The target is a baseplate assembly protein, or possibly one domain of it. The binding site is made of loops, where hydrophobic side chains lie beside backbone groups available for hydrogen bonding.

Target sequence: MSKITLDNATITESTIGDHINYTKREIVGYDPTYCNAWDERGNCIGTGGGDPIYGNVPYKTSAKINGTITATVTNVKINGKSPIVVGDKTNESDSYTIPTGGTYTSGSHTGVTTGSVTVGNAKNVYVNGKSVAIGGSTVTTHAGTSATIRDGLSSSVNIGG

The starting design is a 63-residue minibinder: SRYVVARGRRFRVVPLSDRRGRPLALALDENGNAVAITDPDAPAESVDEAIELLRRRLEELLR

Predicted starting complex, target first:
Amino acid sequence: MSKITLDNATITESTIGDHINYTKREIVGYDPTYCNAWDERGNCIGTGGGDPIYGNVPYKTSAKINGTITATVTNVKINGKSPIVVGDKTNESDSYTIPTGGTYTSGSHTGVTTGSVTVGNAKNVYVNGKSVAIGGSTVTTHAGTSATIRDGLSSSVNIGG
Amino acid sequence: SRYVVARGRRFRVVPLSDRRGRPLALALDENGNAVAITDPDAPAESVDEAIELLRRRLEELLR
């Protein structure tokens, strides 16, 4: 049984692969070697050089996406908060763990607002012509992953669907 | 602003609608908490009817 979703409701965590760029310092080659010792016949019997050359090798890892939903409705308040409707935008942030030895370079987002509620699921309940969201309603995140609205921030009024 | 009284308590009425624009009504208590809604599967034909259905539902809930 799900309840009307209100402003600042949270969405379930989702995961997107290959979202975060990082580098690791790795050997990518070696300096040339050269002979520095010779026998009586001119054969090389010792070498110098050959030191490792390091580079920053690029890699990718996944991110976990979390967020809240910001209401656009202003003319209705429930429990002091506006209800959420289809089309309302999220405010999302990525979290990630860089593998040991890695250094973050790019890909993380904070405060991104391009995700939105895509399915309301409140059966036959509308505000300003838009379907009202309930717990379990569908969100499409900024990264294109699918999340749902968590229960627990809704009003005490149950709306089926 | 519309209100409905049930069991001696005053509730603010919040307008909602069904898909076809038919009236539904939601009751808020004095703290702004939602306490009742009219049945979305049996929407009223007018706002006055929705408020009366809401009042009856509140009377039942507050017994």

At the outset, the binder's second strand runs along target Val125 and Tyr126, while its third and fourth strands reach target Ile78, Val157 and Ile159. Each mutant is made from the running best and compared with it. All structures and effects here come from a structure prediction model, and real binding may differ.

## Mutant 1: Ser17His

Ser17His, in the binder's second strand, is expected to make a stronger binder. The serine holds target Tyr126 through a backbone-to-backbone hydrogen bond. Histidine keeps that bond, rests against target Tyr126, Val127 and Gly129, and hydrogen-bonds to the backbone of Asn128 and Gly129. Its flat, polar ring seems well suited to a loop offering both kinds of contact. Binder Arg19 and Pro40 also gain backbone hydrogen bonds to target Asn124. This mutant becomes the running best.

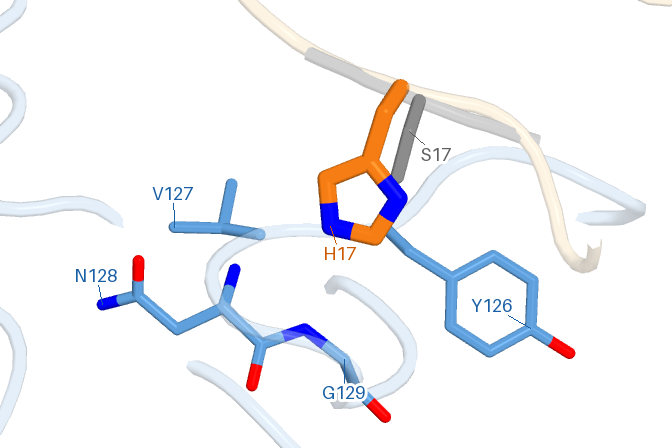
Ser17His beside target Tyr126, Val127, Asn128 and Gly129, with the old side chain in gray, the new one in orange and target residues in blue. Each close-up shows one of several predicted models, with close polar atoms joined by dashes; the text counts only contacts that most of the models share.

## Mutant 2: Leu26Ile

With Leu26Ile in the third strand, a much weaker binder is expected. The leucine lies against target Ile78 and Val157, whereas the mutant has no reliably predicted placement on the target. Isoleucine is similarly hydrophobic but branches closer to the backbone, so shape may be the difficulty.

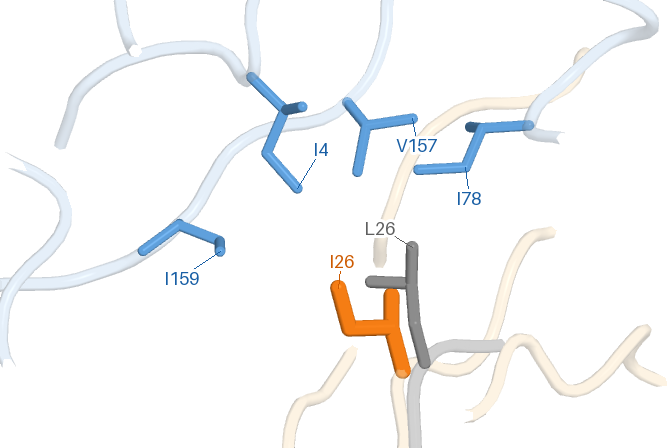
Ala34's neighboring strand position, Leu26Ile, is shown with target Ile4, Ile78, Val157 and Ile159.

## Mutant 3: Ala34Asn

The loop mutation Ala34Asn is expected to give a weaker binder. Alanine touches target Val157 and makes a backbone hydrogen bond to Ser156. With asparagine, the model is unsure how the proteins meet. A short polar side chain may sit near the hydrophobic valine without reaching a hydrogen-bonding partner.

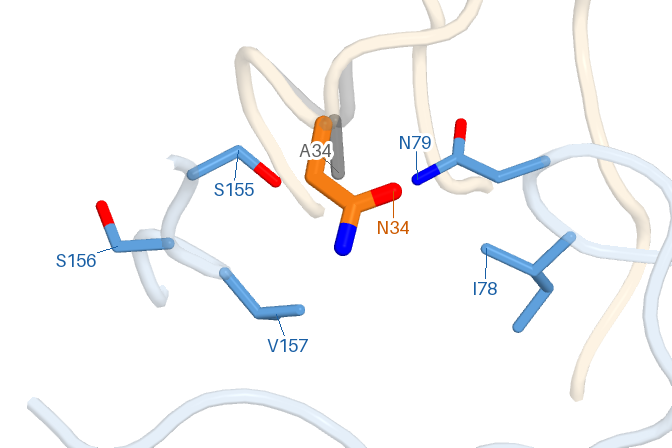
Ala34Asn with target Ile78, Asn79, Ser155, Ser156 and Val157.

## Mutant 4: Ala34Leu

Ala34Leu, at the same loop position, is expected to be a much weaker binder. No dependable complex emerges to replace the one in which alanine meets target Ser156 and Val157. Added hydrophobic surface is evidently not enough, and leucine's forked side chain may be awkward to fit here.

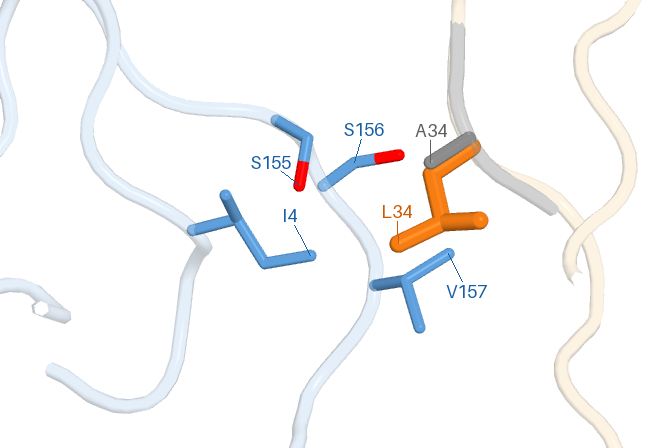
Ala34Leu laid onto the earlier design's pose, near target Ile4, Ser155, Ser156 and Val157.

## Mutant 5: Pro15Thr

A weaker binder is expected from Pro15Thr, in the second strand. The proline only grazes target Val76, yet the mutant's position on the target becomes uncertain. So slight a contact does not explain the result. Proline restricts the backbone and may help shape this strand.

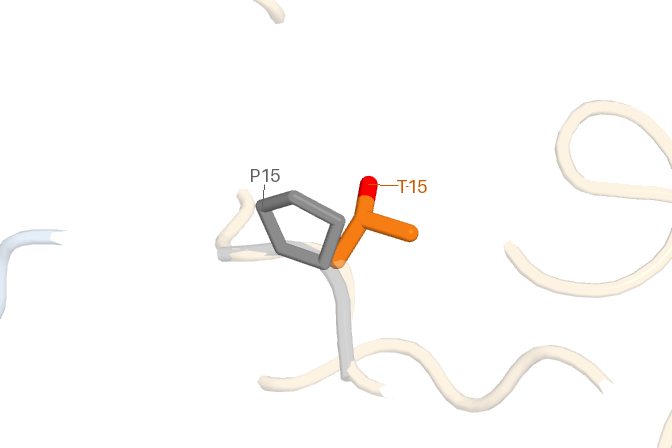
Pro15Thr laid onto the earlier design's pose, with no target residue close enough to draw.

## Mutant 6: Arg19Glu

Arg19Glu, in the loop after the second strand, is expected to be a far weaker binder than the running best. Arginine lies along target Tyr126 and hydrogen-bonds to it, while its backbone bonds to Asn124. The glutamate mutant cannot be placed with confidence. This design may depend on the side-chain bond to the tyrosine, although the mutation changes both length and charge.

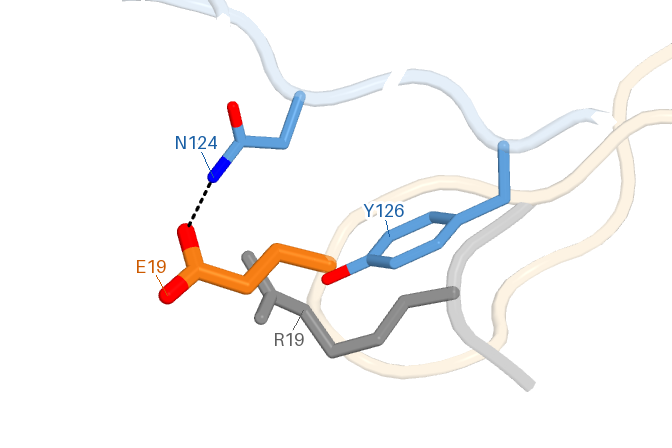
Arg19Glu with target Asn124 and Tyr126.

## Mutant 7: Val14Leu

For Val14Leu, in the second strand, the expectation is a much weaker binder. Valine sits against target Val76, and leucine leaves the binding arrangement unresolved. Valine favors strands and takes up less room, so the larger residue may disturb the strand or crowd the contact.

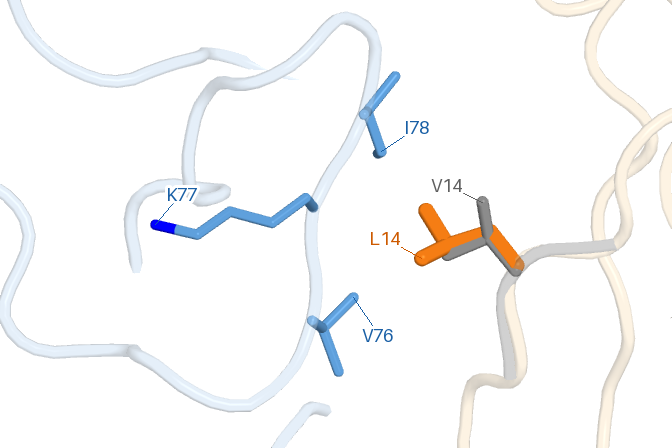
Val14Leu laid onto the earlier design's pose, beside target Val76, Lys77 and Ile78.

## Mutant 8: Arg19Asp

The loop mutation Arg19Asp is expected to yield a far weaker binder. Arginine's contacts with target Asn124 and Tyr126 give way to an uncertain complex. Aspartate is shorter still than glutamate and probably cannot reproduce the way arginine holds the tyrosine in this design.

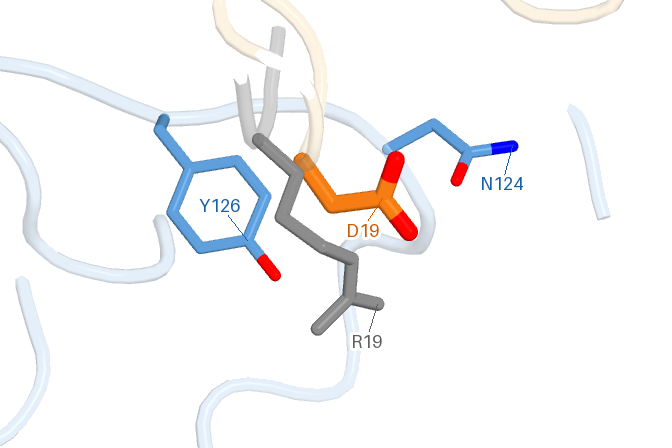
Arg19Asp with target Asn124 and Tyr126.

## Mutant 9: Pro15Val

Pro15Val is expected to be a much weaker binder. The proline has little contact with target Val76 to lose, but again the model finds no convincing arrangement. Valine and threonine both normally suit strands, which suggests that proline's particular backbone geometry matters here.

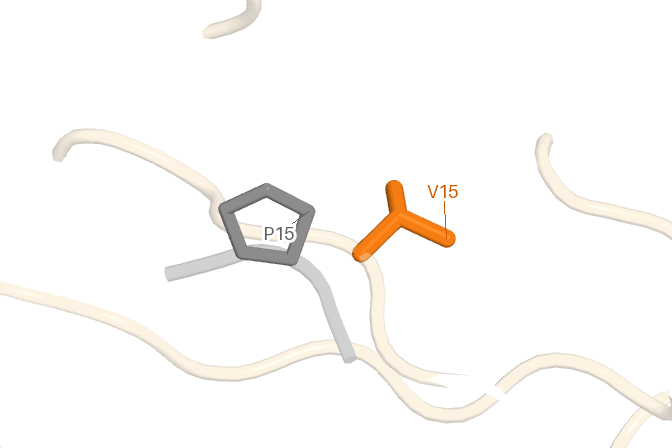
Pro15Val, with no target residue near enough to be drawn.

## Mutant 10: Asp18Phe

Asp18Phe, at the end of the second strand, leads to an expected much weaker binder. Aspartate only brushes target Asn124 and Tyr126, and the phenylalanine mutant has no trustworthy placement. The contacts offer little explanation, though a large hydrophobic ring could unsettle the adjoining binder loop.

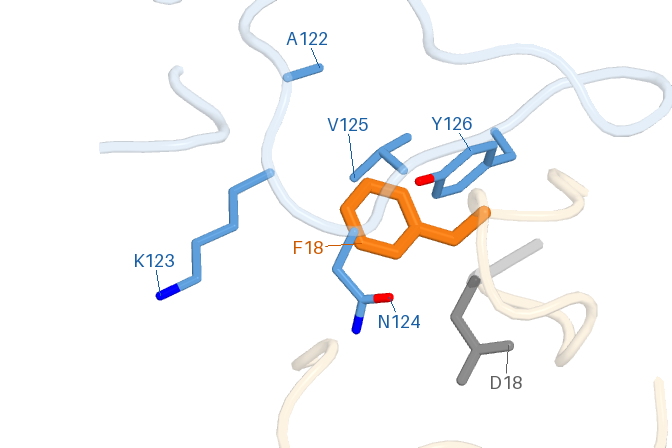
Asp18Phe laid onto the earlier design's pose, near target Lys123, Asn124, Val125 and Tyr126.

## Mutant 11: Arg19Val

A far weaker binder is expected with Arg19Val. The arginine's hold on target Asn124 and Tyr126 is again replaced by an unresolved complex. Valine is uncharged, so negative charge alone cannot account for the results at this position. All three replacements remove arginine's hydrogen-bonding tip, which this design may need.

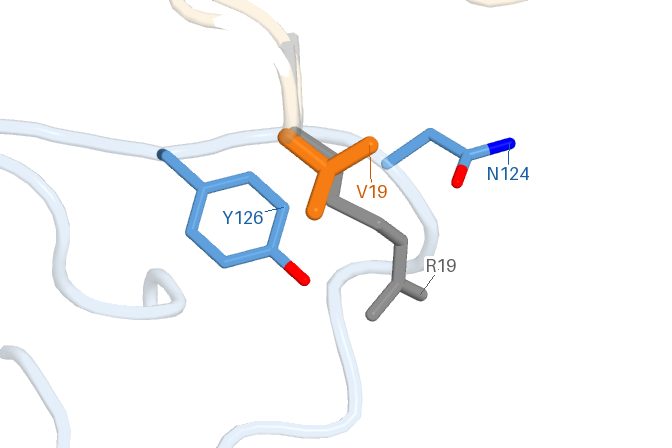
Arg19Val with target Asn124 and Tyr126.

## Mutant 12: Leu28Glu

Leu28Glu, in the third strand, is expected to be a much stronger binder. Leucine rests on target Ile78, whereas glutamate hydrogen-bonds to the backbone of Asn79. Binder Arg12 also gains a hydrogen bond to the backbone of target Lys77. These directional bonds probably fix the binder against this loop more precisely than the hydrophobic contact does. The mutant becomes the running best, carrying His17 and Glu28.

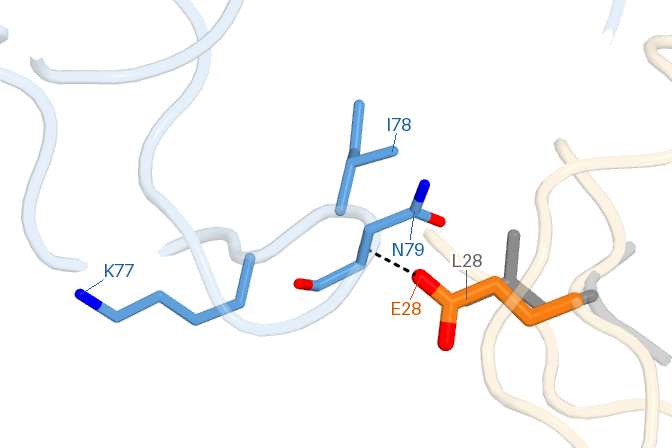
Leu28Glu with target Lys77, Ile78 and Asn79.

## Mutant 13: Leu16Ala

With Leu16Ala, in the second strand, the design is expected to be a far weaker binder. Leucine presses against target Val125, and the alanine mutant cannot be positioned reliably. A lone methyl group is probably too small to cover the valine.

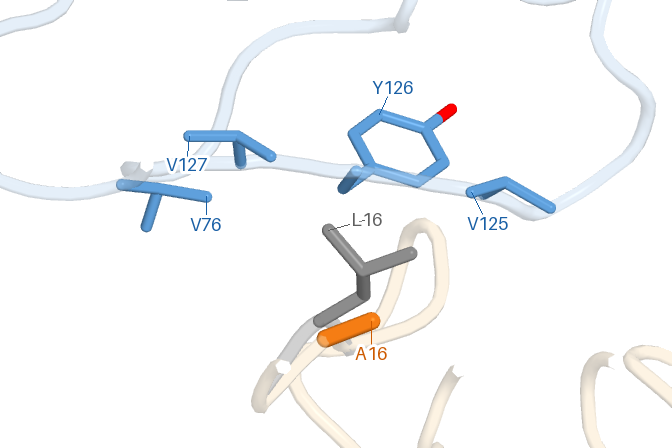
Leu16Ala laid onto the earlier design's pose, with target Val76, Val125, Tyr126 and Val127.

## Mutant 14: Leu16Lys

Leu16Lys is expected to make a much weaker binder. Lysine has the length that alanine lacks, but no well-defined complex replaces leucine's contact with target Val125. It would bring a charge into hydrophobic surroundings, so the two mutants together suggest a need for nonpolar bulk.

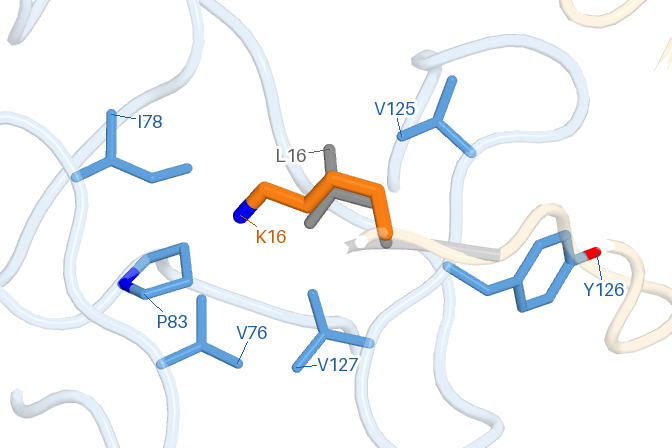
Leu16Lys laid onto the earlier design's pose, among target Val76, Ile78, Pro83, Val125, Tyr126 and Val127.

## Mutant 15: Glu28Gln

Glu28Gln, in the third strand, is expected to be a weaker binder. Glutamate hydrogen-bonds to the backbone of target Asn79, while glutamine bonds to that of Lys77, and binder Arg12 loses its own bond there. Glutamine's amide can donate a hydrogen bond, so it may compete with Arg12. Glutamate's charge may also help position the arginine.

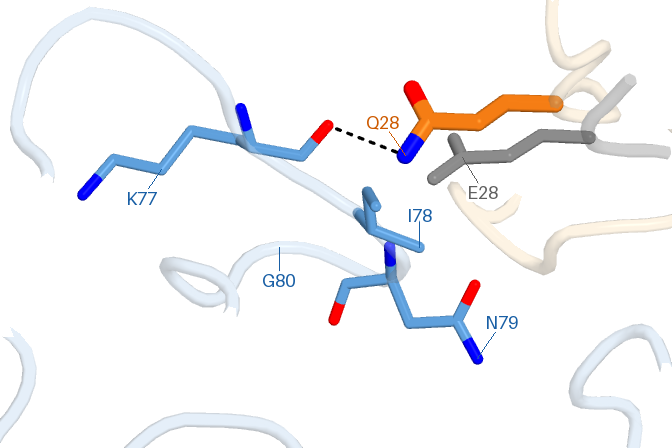
Glu28Gln with target Lys77, Ile78, Asn79 and Gly80.

## Mutant 16: Val14Trp

A much weaker binder is expected from Val14Trp, in the second strand. In the running best, the valine now lies against target Ile78. Tryptophan spreads over target Asn75, Val76 and Lys77 and hydrogen-bonds to the Lys77 backbone. However, binder Arg12 and Glu28 lose their backbone partners, Lys77 and Asn79, and binder Leu16 leaves target Val125. The large ring seems to make its own contacts by displacing more useful ones.

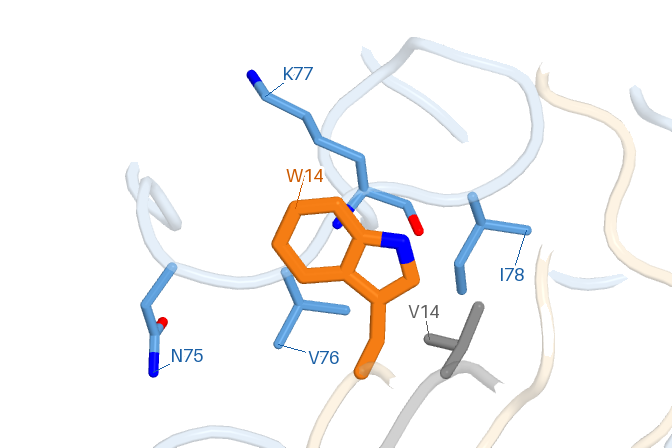
Val14Trp with target Asn75, Val76, Lys77 and Ile78.

## Mutant 17: Ala34Gln

The loop mutation Ala34Gln is expected to produce a stronger binder. By this stage, alanine only skims target Ile78, Asn79 and Ser155 to Val157. Glutamine reaches target Lys3, Ile4 and Ile78 and hydrogen-bonds to the Ile4 backbone, although binder Ile37 loses contact with target Val157.

Glutamine is longer than asparagine and has a polar tip that leucine lacks, which may explain the difference. Those two were tried before Leu28Glu, however, so the comparison is imperfect. Gln34 joins the running best.

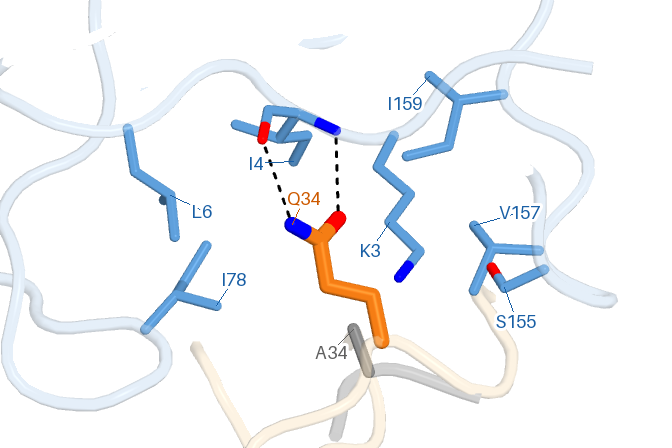
Ala34Gln with target Lys3, Ile4, Leu6, Ile78, Val157 and Ile159.

## Mutant 18: Arg19Glu

Arg19Glu, made in the present running best, is expected to be neither a stronger nor a weaker binder. Both residues lie against target Tyr126 and make a backbone hydrogen bond to Asn124. Arginine already lacks its earlier side-chain bond to the tyrosine, and the binder has gained anchors elsewhere. Either could explain why a mutation that was costly in mutant 6 is now tolerated. The running best keeps Arg19.

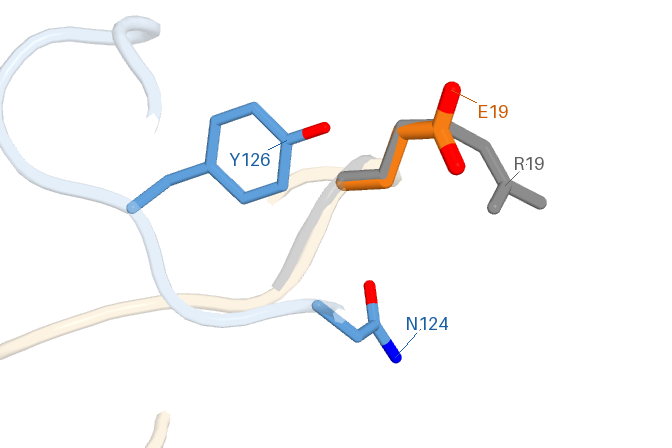
Arg19Glu beside target Asn124 and Tyr126.

## What the predictions favor

The best design overall is mutant 17, which combines Ser17His, Leu28Glu and Ala34Gln. It is expected to be a much stronger binder than the starting design, and its interface is predicted with confidence.

Final sequence: SRYVVARGRRFRVVPLHDRRGRPLALAEDENGNQVAITDPDAPAESVDEAIELLRRRLEELLR

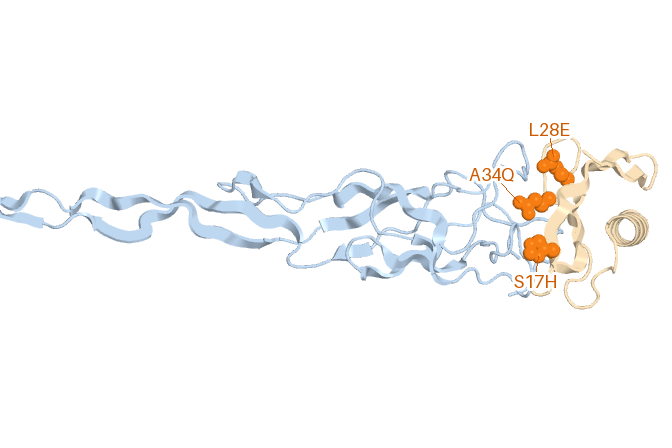
The whole final complex, with the target in pale blue, the binder in pale orange and the side chains that differ from the start as orange spheres.

The predictions favor a closely fitted hydrophobic center. Binder Leu16, Leu24, Ile37 and Pro40 gather on target Val125, with Ile37 also meeting Ile159, while binder Val14 lies against target Ile78. Position 16 appears to need nonpolar bulk, and position 14 a compact side chain.

Around that center, they favor polar side chains that reach the target's backbone. Binder His17 bonds to Asn128 and Gly129 while its own backbone pairs with Tyr126. Glu28 bonds to Asn79, Arg12 to Lys77, and the long, neutral Gln34 to Ile4. Arginine is the safer choice at position 19, though glutamate serves about as well in the final design.

The changes to avoid are shrinking or charging Leu16, enlarging Val14 and neutralizing Glu28. In the earlier design where they were tried, the predictions also disfavor isoleucine at 26, asparagine or leucine at 34, phenylalanine at 18 and replacement of Pro15, even though those last two positions hardly meet the target.